The target is a Tox-PL-2 domain-containing protein from Cyanophyceae.

Target sequence: MSSNDPVFPEVVRIASGFGIFDCIPCARAIKEFLVERGVQGKHIKLDTGSQDPLYGRIYDDSVGELISTTGHHEAVVVEIEGEEIVVDNIHPEGILRSVWMQNLYSPILEVGRKFQITEQMF

Starting minibinder sequence: QRLRRGLSYGEEIDLFRRARRVIREEYPGLPPPDADDEDDEDYEEEFERFKRRYDEIVARLAA

The predicted pose of the binder on its target:
């Protein structure tokens, strides 16, 4: 066991404790940890704009799974060595923000809409 | 509905893309919702109509 207390490995451990549909509690836990450690980040929320059974679906291509049925997904972004790294319940190890966005799909895209994205600094 | 019965991940995504092709062939004059901004309330009514037709096509193709 490491005697270090590095911030990012602990974020990975926290995120790893959440299941595929647990985006909200996962993002909350990561944010609370980072705030306690005085580390800045972004709480990012992604929405299809609909909870309809079809348009509320969000899929993640990197894991080949449906990851939301409510049209809502959340994650935390931290900057590591000049790059924005996203951590969520699907990618507890972290993933580049641009790659994370490329992996997300919803049938809402087929009707000409985009994901609605909001972020708040913390 | 029937989207989850026996379909793999790839088959579901392909179904959604097939439905897009059908709606554009059936209704070539029907404008898709504007994807750039959310400010146009007239497009919200058209978007809801477009979504209802798309949903019907998905259900038909999934049957």
């Amino acid at each position: 066991m490491s005697s270090n207390d590095p911030v990012f490995p602990e974020v990975v451990r926290i995120a790893s404790g959440f299941g595929i549909f647990d985006c909200i509690p996962c993002a909350r836990a990561i944010k609370e940890f980072l705030v306690e450690r005085g580390v800045q980040g972004k709480h990012i929320k992604l929405d299809t704009g609909s909870q309809d059974p079809l348009y509320g679906r969000i899929y993640d291509d990197s894991v080949g799974e449906l990851i939301s049925t409510t049209g809502h997904h959340e994650a935390v972004v931290v900057e590591i060595e000049g790059e924005e790294i996203v951590v969520d319940n699907i990618h507890p190890e972290g993933i580049l923000r641009s790659v994370w966005m490329q992996n997300l799909y919803s049938p809402i895209l087929e009707v000409g809409r985009k994901f609605q994205i909001t972020e708040q600094m913390f | 509905q029937r989207l989850r019965r026996g379909l793999s991940y790839g088959e579901e995504i392909d179904l959604f893309r097939r439905a897009r092709r059908v709606i554009r062939e059936e209704y070539p004059g029907l404008p898709p919702p504007d994807a750039d901004d959310e400010d146009d309330e007239d497009y919200e009514e058209e978007f809801e109509r477009f979504k209802r037709r798309y949903d019907e096509i998905v259900a038909r193709l999934a049957a």

All structures and binding changes described here are computed predictions, with nothing measured in the lab.

## Variant 1: K51P, D55E

Binding to the target under K51P and D55E is predicted to be impaired. In the binder's second helix, Lys51 rests against target Tyr55 and forms a backbone hydrogen bond with it, while Asp55 lies near the like charge of target Asp52. The variant cannot be placed reliably on the target. Proline may distort the helix, and glutamate keeps the negative charge, but their effects are not separated. The starting sequence remains the working design.

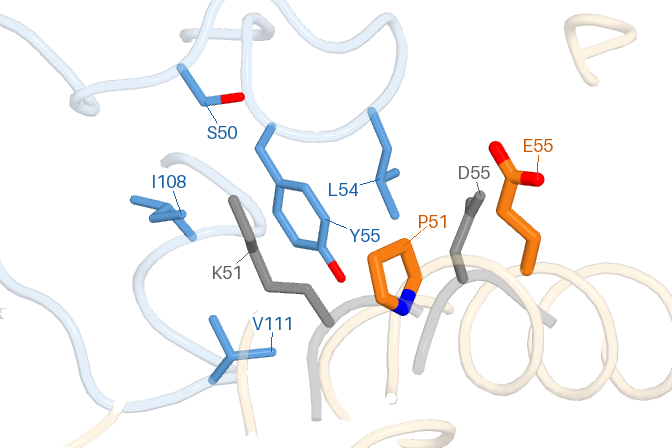
K51P and D55E overlaid on the earlier pose near target Leu54 and Tyr55, with old side chains gray, new ones orange and target residues blue. Here and below, any dashes link polar atoms that lie close in one sampled model; some don't hold up in repeat predictions, and the text doesn't count them.

## Variant 2: K51S

Under K51S, the modelled interaction is essentially unaffected. Serine gives up the packing against target Tyr55 but retains the backbone hydrogen bond, suggesting that the long lysine side chain adds little. The working design keeps Lys51.

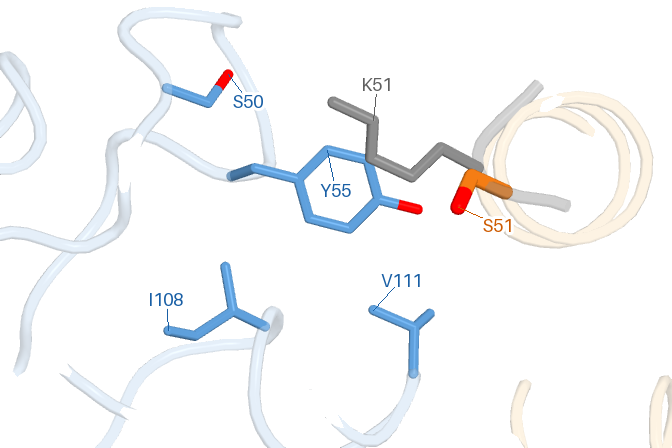
K51S beside target Ser50, Tyr55, Ile108 and Val111.

## Variant 3: D34E, F47D, Y54K

With D34E, F47D and Y54K, binding is expected to decrease. Binder Asp34, in a loop, only grazes target Gly112. The two rings in the second helix do more: Phe47 lies against target Val111 and Arg113, and Tyr54 against target Leu54, Tyr55, Glu110 and Val111. No dependable pose emerges, plausibly because charged side chains cover this partly hydrophobic surface poorly. The changes are dropped.

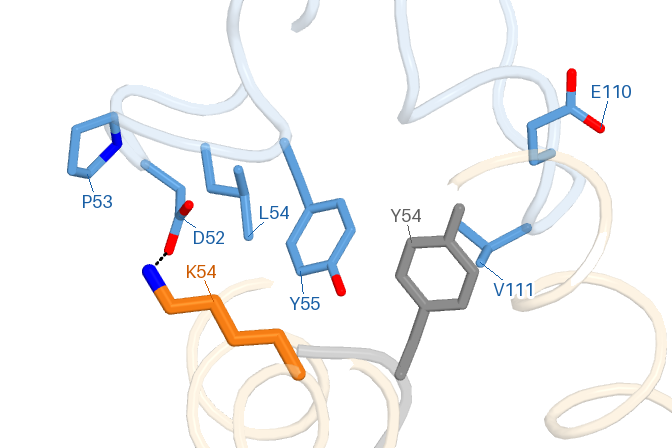
Y54K with target Leu54, Tyr55, Glu110 and Val111.

## Variant 4: E12Y, I13N, D36A

The predicted grip of the E12Y, I13N and D36A variant loosens. In the binder's first helix, Glu12 forms a salt bridge with target Arg57 and a hydrogen bond with target Tyr59, while Ile13 sits against target Tyr59 and Tyr105. Binder Asp36 has no lasting contact. The new pose is uncertain, but losing a matched charge and a hydrophobic side chain could account for the decline. Nothing is kept.

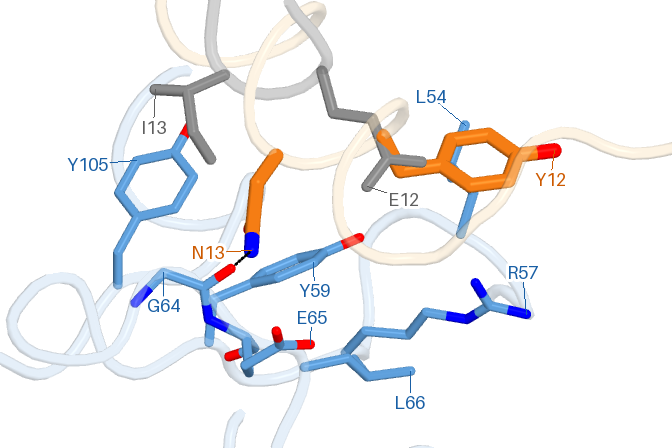
E12Y and I13N near target Arg57, Tyr59 and Tyr105.

## Variant 5: Y27N

Computed binding under Y27N is improved. Neither residue at this binder loop position makes steady contact with the target, so local contacts do not explain the gain. Elsewhere, binder Arg20 and Tyr43 gain hydrogen bonds to the backbone of target Glu110 and Gly112, respectively. Binder Arg17 loses its salt bridge to target Glu110, Lys51 its bond to target Tyr55, and Tyr54 its contact with target Leu54. Y27N enters the working design.

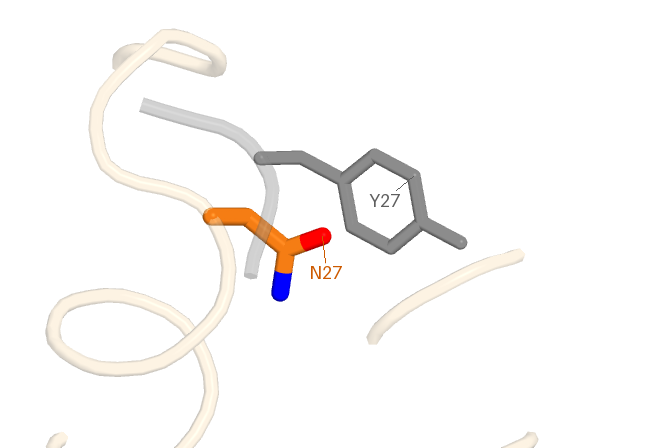
Y27N, with no target residue near enough to be drawn.

## Variant 6: F16L, F47L

Under F16L and F47L, interaction is predicted to be strongly disfavoured. Phe16, in the binder's first helix, nestles among target Leu54, Tyr59, Tyr105 and Pro107, and binder Phe47 covers target Val111 and Arg113. The variant has no trustworthy pose. Leucine is hydrophobic too, so the size or flat shape of a ring probably matters at one or both sites. Both phenylalanines stay.

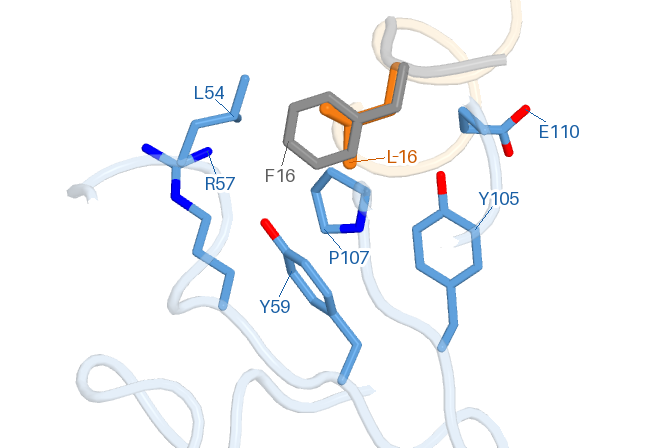
F16L among target Leu54, Tyr59, Tyr105 and Pro107.

## Variant 7: Y54F, D55A

Once Y54F and D55A are made, binding is expected to increase. Binder Phe54 keeps the tyrosine's contacts with target Tyr55, Glu110 and Val111 and adds target Leu54. Binder Asp55 packs against and hydrogen-bonds to target Tyr55 in the working design, whereas Ala55 only brushes the surface. Binder Lys51 regains its backbone bond to that tyrosine. Shedding a hydroxyl and a charge may suit this hydrophobic patch, though neither change can take sole credit. Both are carried forward.

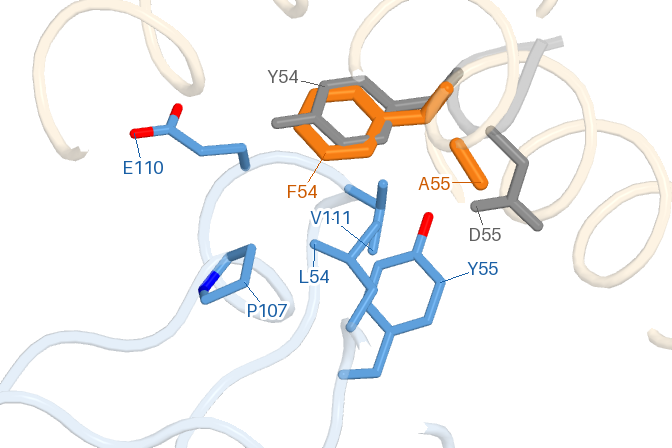
Y54F and D55A beside target Leu54, Tyr55, Glu110 and Val111.

## Variant 8: Q1F, F47W

With Q1F and F47W, the modelled grip loosens. At the binder's N-terminus, Phe1 trades a backbone hydrogen bond with target Arg57 for packing against target Pro53 and Leu54. Binder Trp47 still meets target Val111 and Arg113 and adds Gly112, but binder Tyr9 loses its bond to the backbone of target Asp61. The extra packing may not repay the lost hydrogen bonds. Neither change is kept.

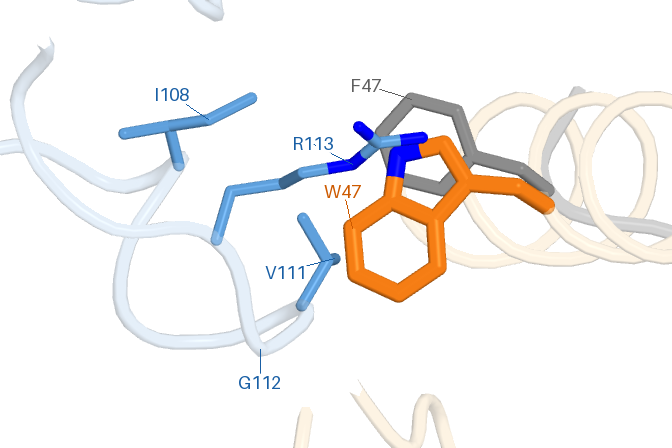
F47W near target Val111, Gly112 and Arg113.

## Variant 9: E12A, I13K

Predicted binding under E12A and I13K is impaired. Binder Ala12 still touches target Tyr59 but can neither hydrogen-bond to it nor pair with target Arg57. Binder Lys13 keeps contact with target Tyr105 and leaves Tyr59. Nearby, binder Tyr9 exchanges its hydrogen bonds to target Asp61 for a backbone bond with target Gly64 and contact with Tyr105. The original polar network appears to fit better, and the working design retains it.

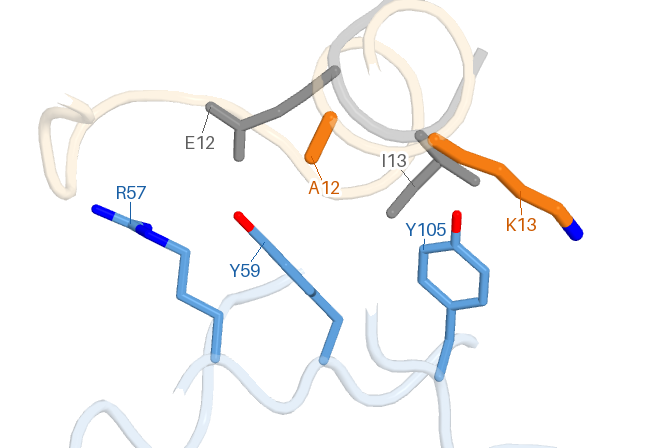
E12A and I13K facing target Arg57, Tyr59 and Tyr105.

## Variant 10: A35W, V58A

Under A35W and V58A, the computed interaction is heavily disfavoured. Binder Ala35 hardly reaches target Arg113, whereas Trp35 lies against target Gly112 and Arg113 and hydrogen-bonds to the backbone of Val111. However, trimming binder Val58 removes its contact with target Leu54. Binder Phe50 also leaves target Val111, and Gln1 loses its bond to target Arg57. Losses along the second helix may outweigh the gains in the loop. Both changes are discarded.

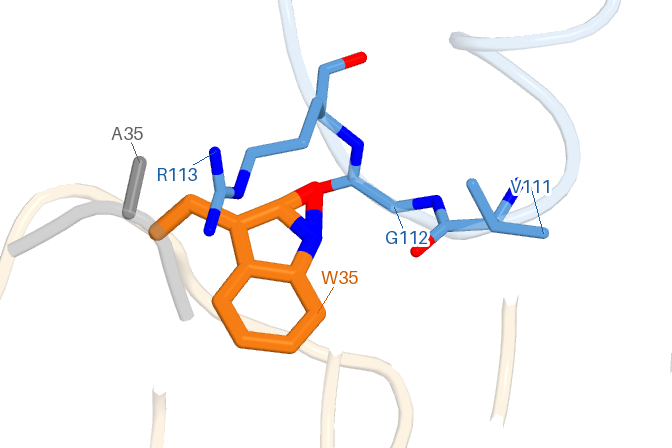
A35W beside target Val111, Gly112 and Arg113.

## Variant 11: I13V, R17P, F54I

With I13V, R17P and F54I, binding is expected to fall sharply. Valine shortens the side chain facing target Tyr59 and Tyr105, and isoleucine removes the ring beside target Leu54 and Tyr55. Binder Arg17, which again pairs with target Glu110 in the working design, becomes a proline that could disrupt the first helix. Without a reliable pose, any of these may be responsible. None is kept.

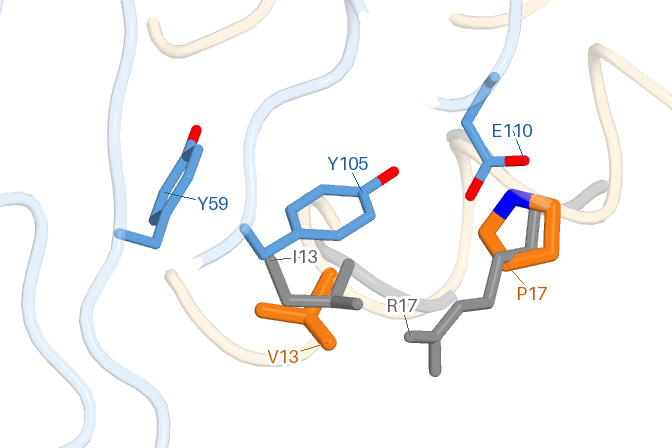
I13V and R17P overlaid on the earlier pose, with target Tyr59, Tyr105 and Glu110.

## Variant 12: R17N, A35E

The predicted grip of the R17N and A35E variant neither tightens nor loosens appreciably. Binder Asn17 loses the salt bridge to target Glu110, while Glu35 meets target Arg113 and hydrogen-bonds to the backbone of target Lys114. Binder Pro32 and Phe47 gain packing, and Gln1 and Tyr9 lose backbone-mediated bonds. Either the salt bridge matters little or the gains offset its loss. The working design is unchanged.

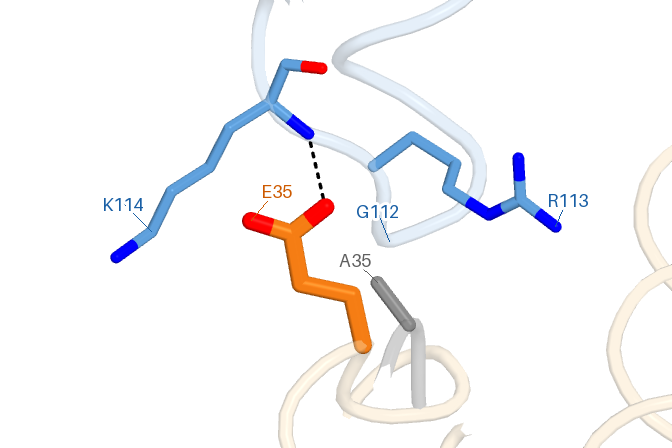
A35E near target Gly112, Arg113 and Lys114.

## Variant 13: F16W, R20I

Modelled binding under F16W and R20I is severely impaired. Tryptophan may be too large for the space that binder Phe16 occupies among target Leu54, Tyr59, Tyr105 and Pro107. A helical turn away, isoleucine cannot reproduce the salt bridge from binder Arg20 to target Glu110. The pose is too uncertain to support either explanation over the other, and both changes are dropped.

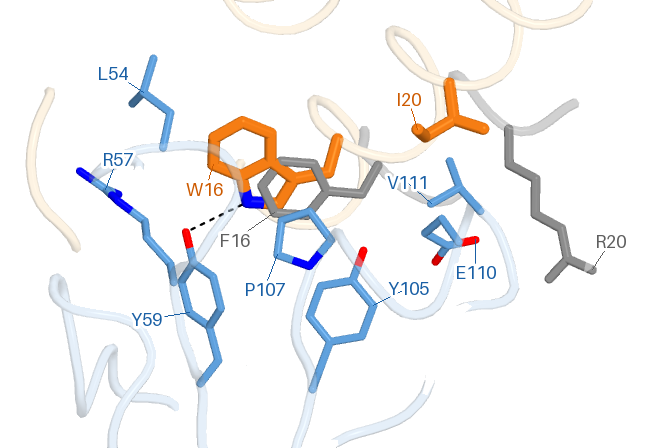
F16W and R20I with target Leu54, Tyr59, Tyr105, Pro107 and Glu110.

## Variant 14: E12H, R17L

Under E12H and R17L, interaction is predicted to be strongly disfavoured. The first helix loses its charged partners for target Arg57 and Glu110, and no convincing pose is found. Since variant 12 tolerates the loss of binder Arg17, suspicion falls on the loss of Glu12, although leucine need not behave like asparagine. Neither change is adopted.

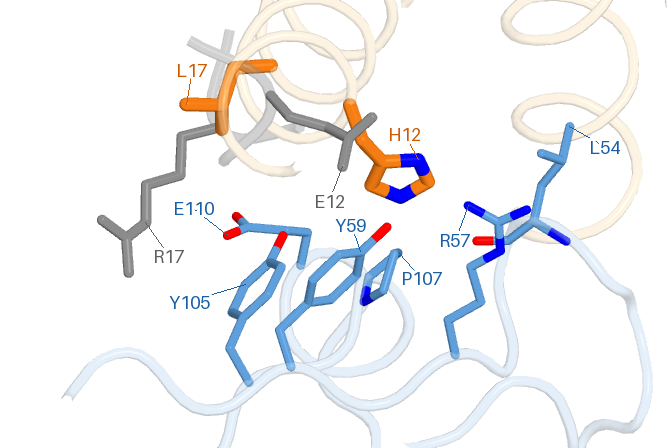
E12H and R17L near target Arg57, Tyr59 and Glu110.

## Variant 15: F47Y, K51L

Once F47Y and K51L are introduced, binding is expected to increase. Binder Tyr47 stays against target Arg113 and adds a hydrogen bond to it, while giving up target Val111. Binder Leu51 picks up that valine and preserves both the packing and the backbone bond at target Tyr55. These helix neighbours seem to complement each other, one serving a polar partner and the other a hydrophobic one. Both join the working design.

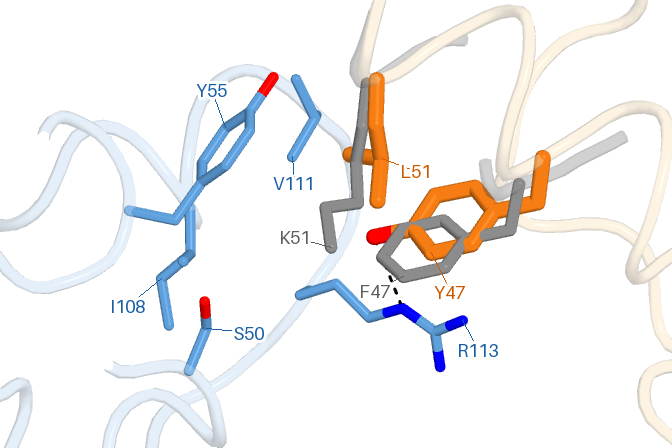
F47Y and K51L beside target Tyr55, Val111 and Arg113.

## Variant 16: R2E

The computed grip of the R2E variant loosens. Binder Arg2 only skims target Arg57 and Gly64, and Glu2 has no stable contact. Yet binder Gln1 loses its backbone bond to target Arg57, and Tyr9 its bond to the backbone of target Asp61. Reversing the charge may shift the N-terminal loop, which would explain how a marginal contact position can matter. Arg2 stays.

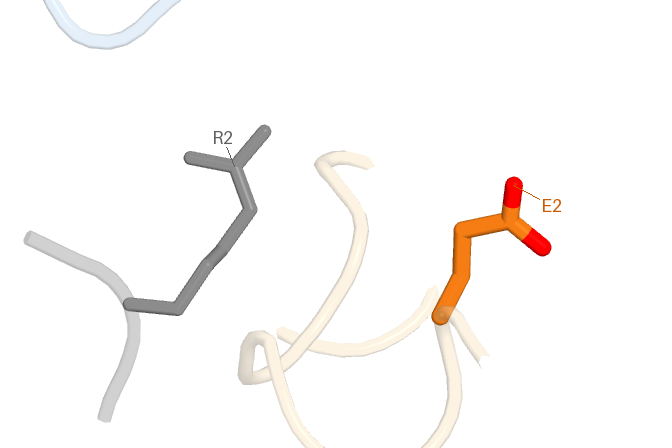
R2E with the old binder overlaid on the new pose and no target residue close enough to show.

## Variant 17: F54W

Binding under F54W is predicted to be greatly impaired. Binder Phe54 spans target Leu54, Tyr55, Glu110 and Val111. Trp54 retains the first two and touches target Pro107, but loses Glu110 and Val111. This single change suggests that aromatic character is not enough, because the larger ring seems unable to sit against both the target's loop and those helix residues. Phe54 is retained.

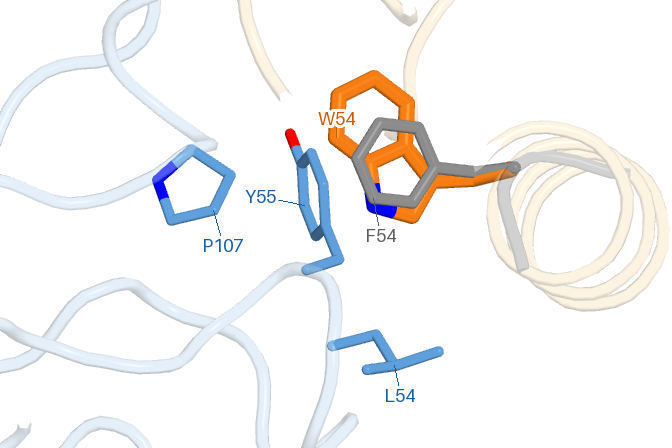
F54W with the old binder overlaid on the new pose, near target Leu54, Tyr55 and Pro107.

## Variant 18: I23V, P32L, L51S

Under I23V, P32L and L51S, the modelled interaction is favoured. Binder position 23, in the first helix, has no steady contact before or after, and Leu32 in the loop just reaches target Glu110. Ser51 preserves the leucine's contacts with target Tyr55 and Val111. Binder Ala35 gains a backbone-to-backbone hydrogen bond with target Gly112 and packing against target Arg113 and Lys114, while binder Tyr47 loses its hydrogen bond to Arg113. A better-seated loop may explain the gain, but no change is isolated. All three are carried forward.

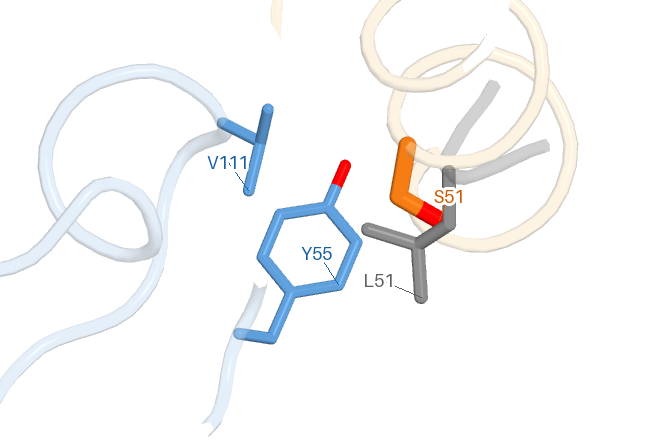
L51S next to target Tyr55 and Val111.

## Variant 19: R17I, E44L

With R17I and E44L, binding is expected to decrease steeply. Each helix loses a salt-bridging side chain, since binder Arg17 pairs with target Glu110 and binder Glu44 with target Arg113. The variant's placement is unresolved, but hydrophobic replacements would plausibly leave those target charges less well compensated. The changes are rejected.

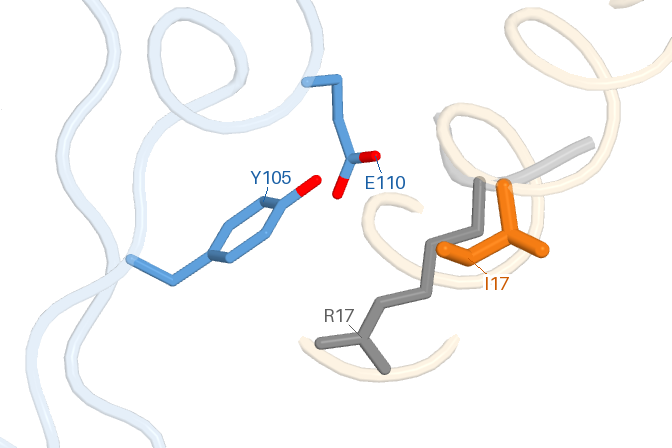
R17I overlaid on the earlier pose, near target Tyr105 and Glu110.

## The resulting design

Variant 18 is the best design overall, differing from the start by I23V, Y27N, P32L, F47Y, K51S, Y54F and D55A. Its predicted binding is far better than that of the starting design, and its interface is modelled with confidence.

Final sequence: QRLRRGLSYGEEIDLFRRARRVVREENPGLPLPDADDEDDEDYEEEYERFSRRFAEIVARLAA

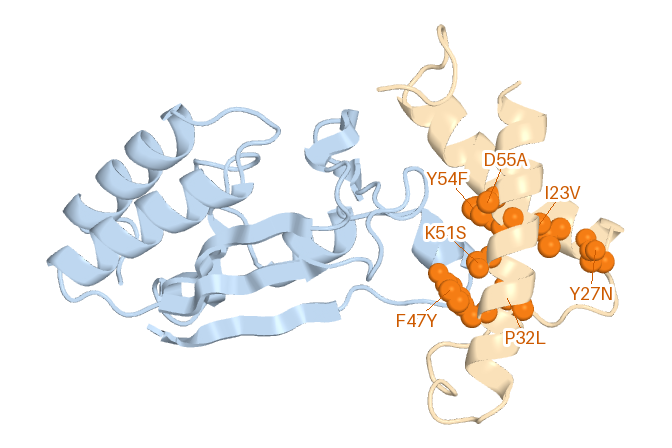
The whole final complex, with the target pale blue, the binder pale orange and side chains that differ from the start as orange spheres.

## What this target wants

Along the binder's first helix, the predictions favour keeping the starting contacts. Tyr9 hydrogen-bonds to target Asp61 and Glu12 to target Tyr59, while hydrophobic Ile13 and Phe16 cover target Tyr59 and Tyr105. Every variant altering binder position 12, 13 or 16 fares worse, though always alongside other changes.

Along the second helix, they favour phenylalanine at position 54, reaching from target Leu54 and Tyr55 to Glu110 and Val111, with a small alanine at 55. Binder Phe50 and Val58 extend this hydrophobic cover. Position 47 does best with phenylalanine or tyrosine against target Arg113. Position 51 accepts lysine, leucine or serine, all of which can keep the backbone bond to target Tyr55.

Around this core, the favoured design matches charges: binder Arg17 and Arg20 with target Glu110, binder Glu44 with target Arg113, and binder Asp36 with target Lys114. Of these, Arg17 can be lost in at least one setting. Loops matter too, since Asn27 helps without steady target contact and a small Ala35 suffices for a backbone bond to target Gly112.

The predictions argue most directly against tryptophan at binder position 54 and glutamate at position 2. With less certainty, because the changes come in groups, they also discourage proline in the helices, tryptophan at 16, 35 or 47, non-aromatic residues at 16, 47 or 54, trimming Val58, and replacing salt-bridging side chains with hydrophobic ones.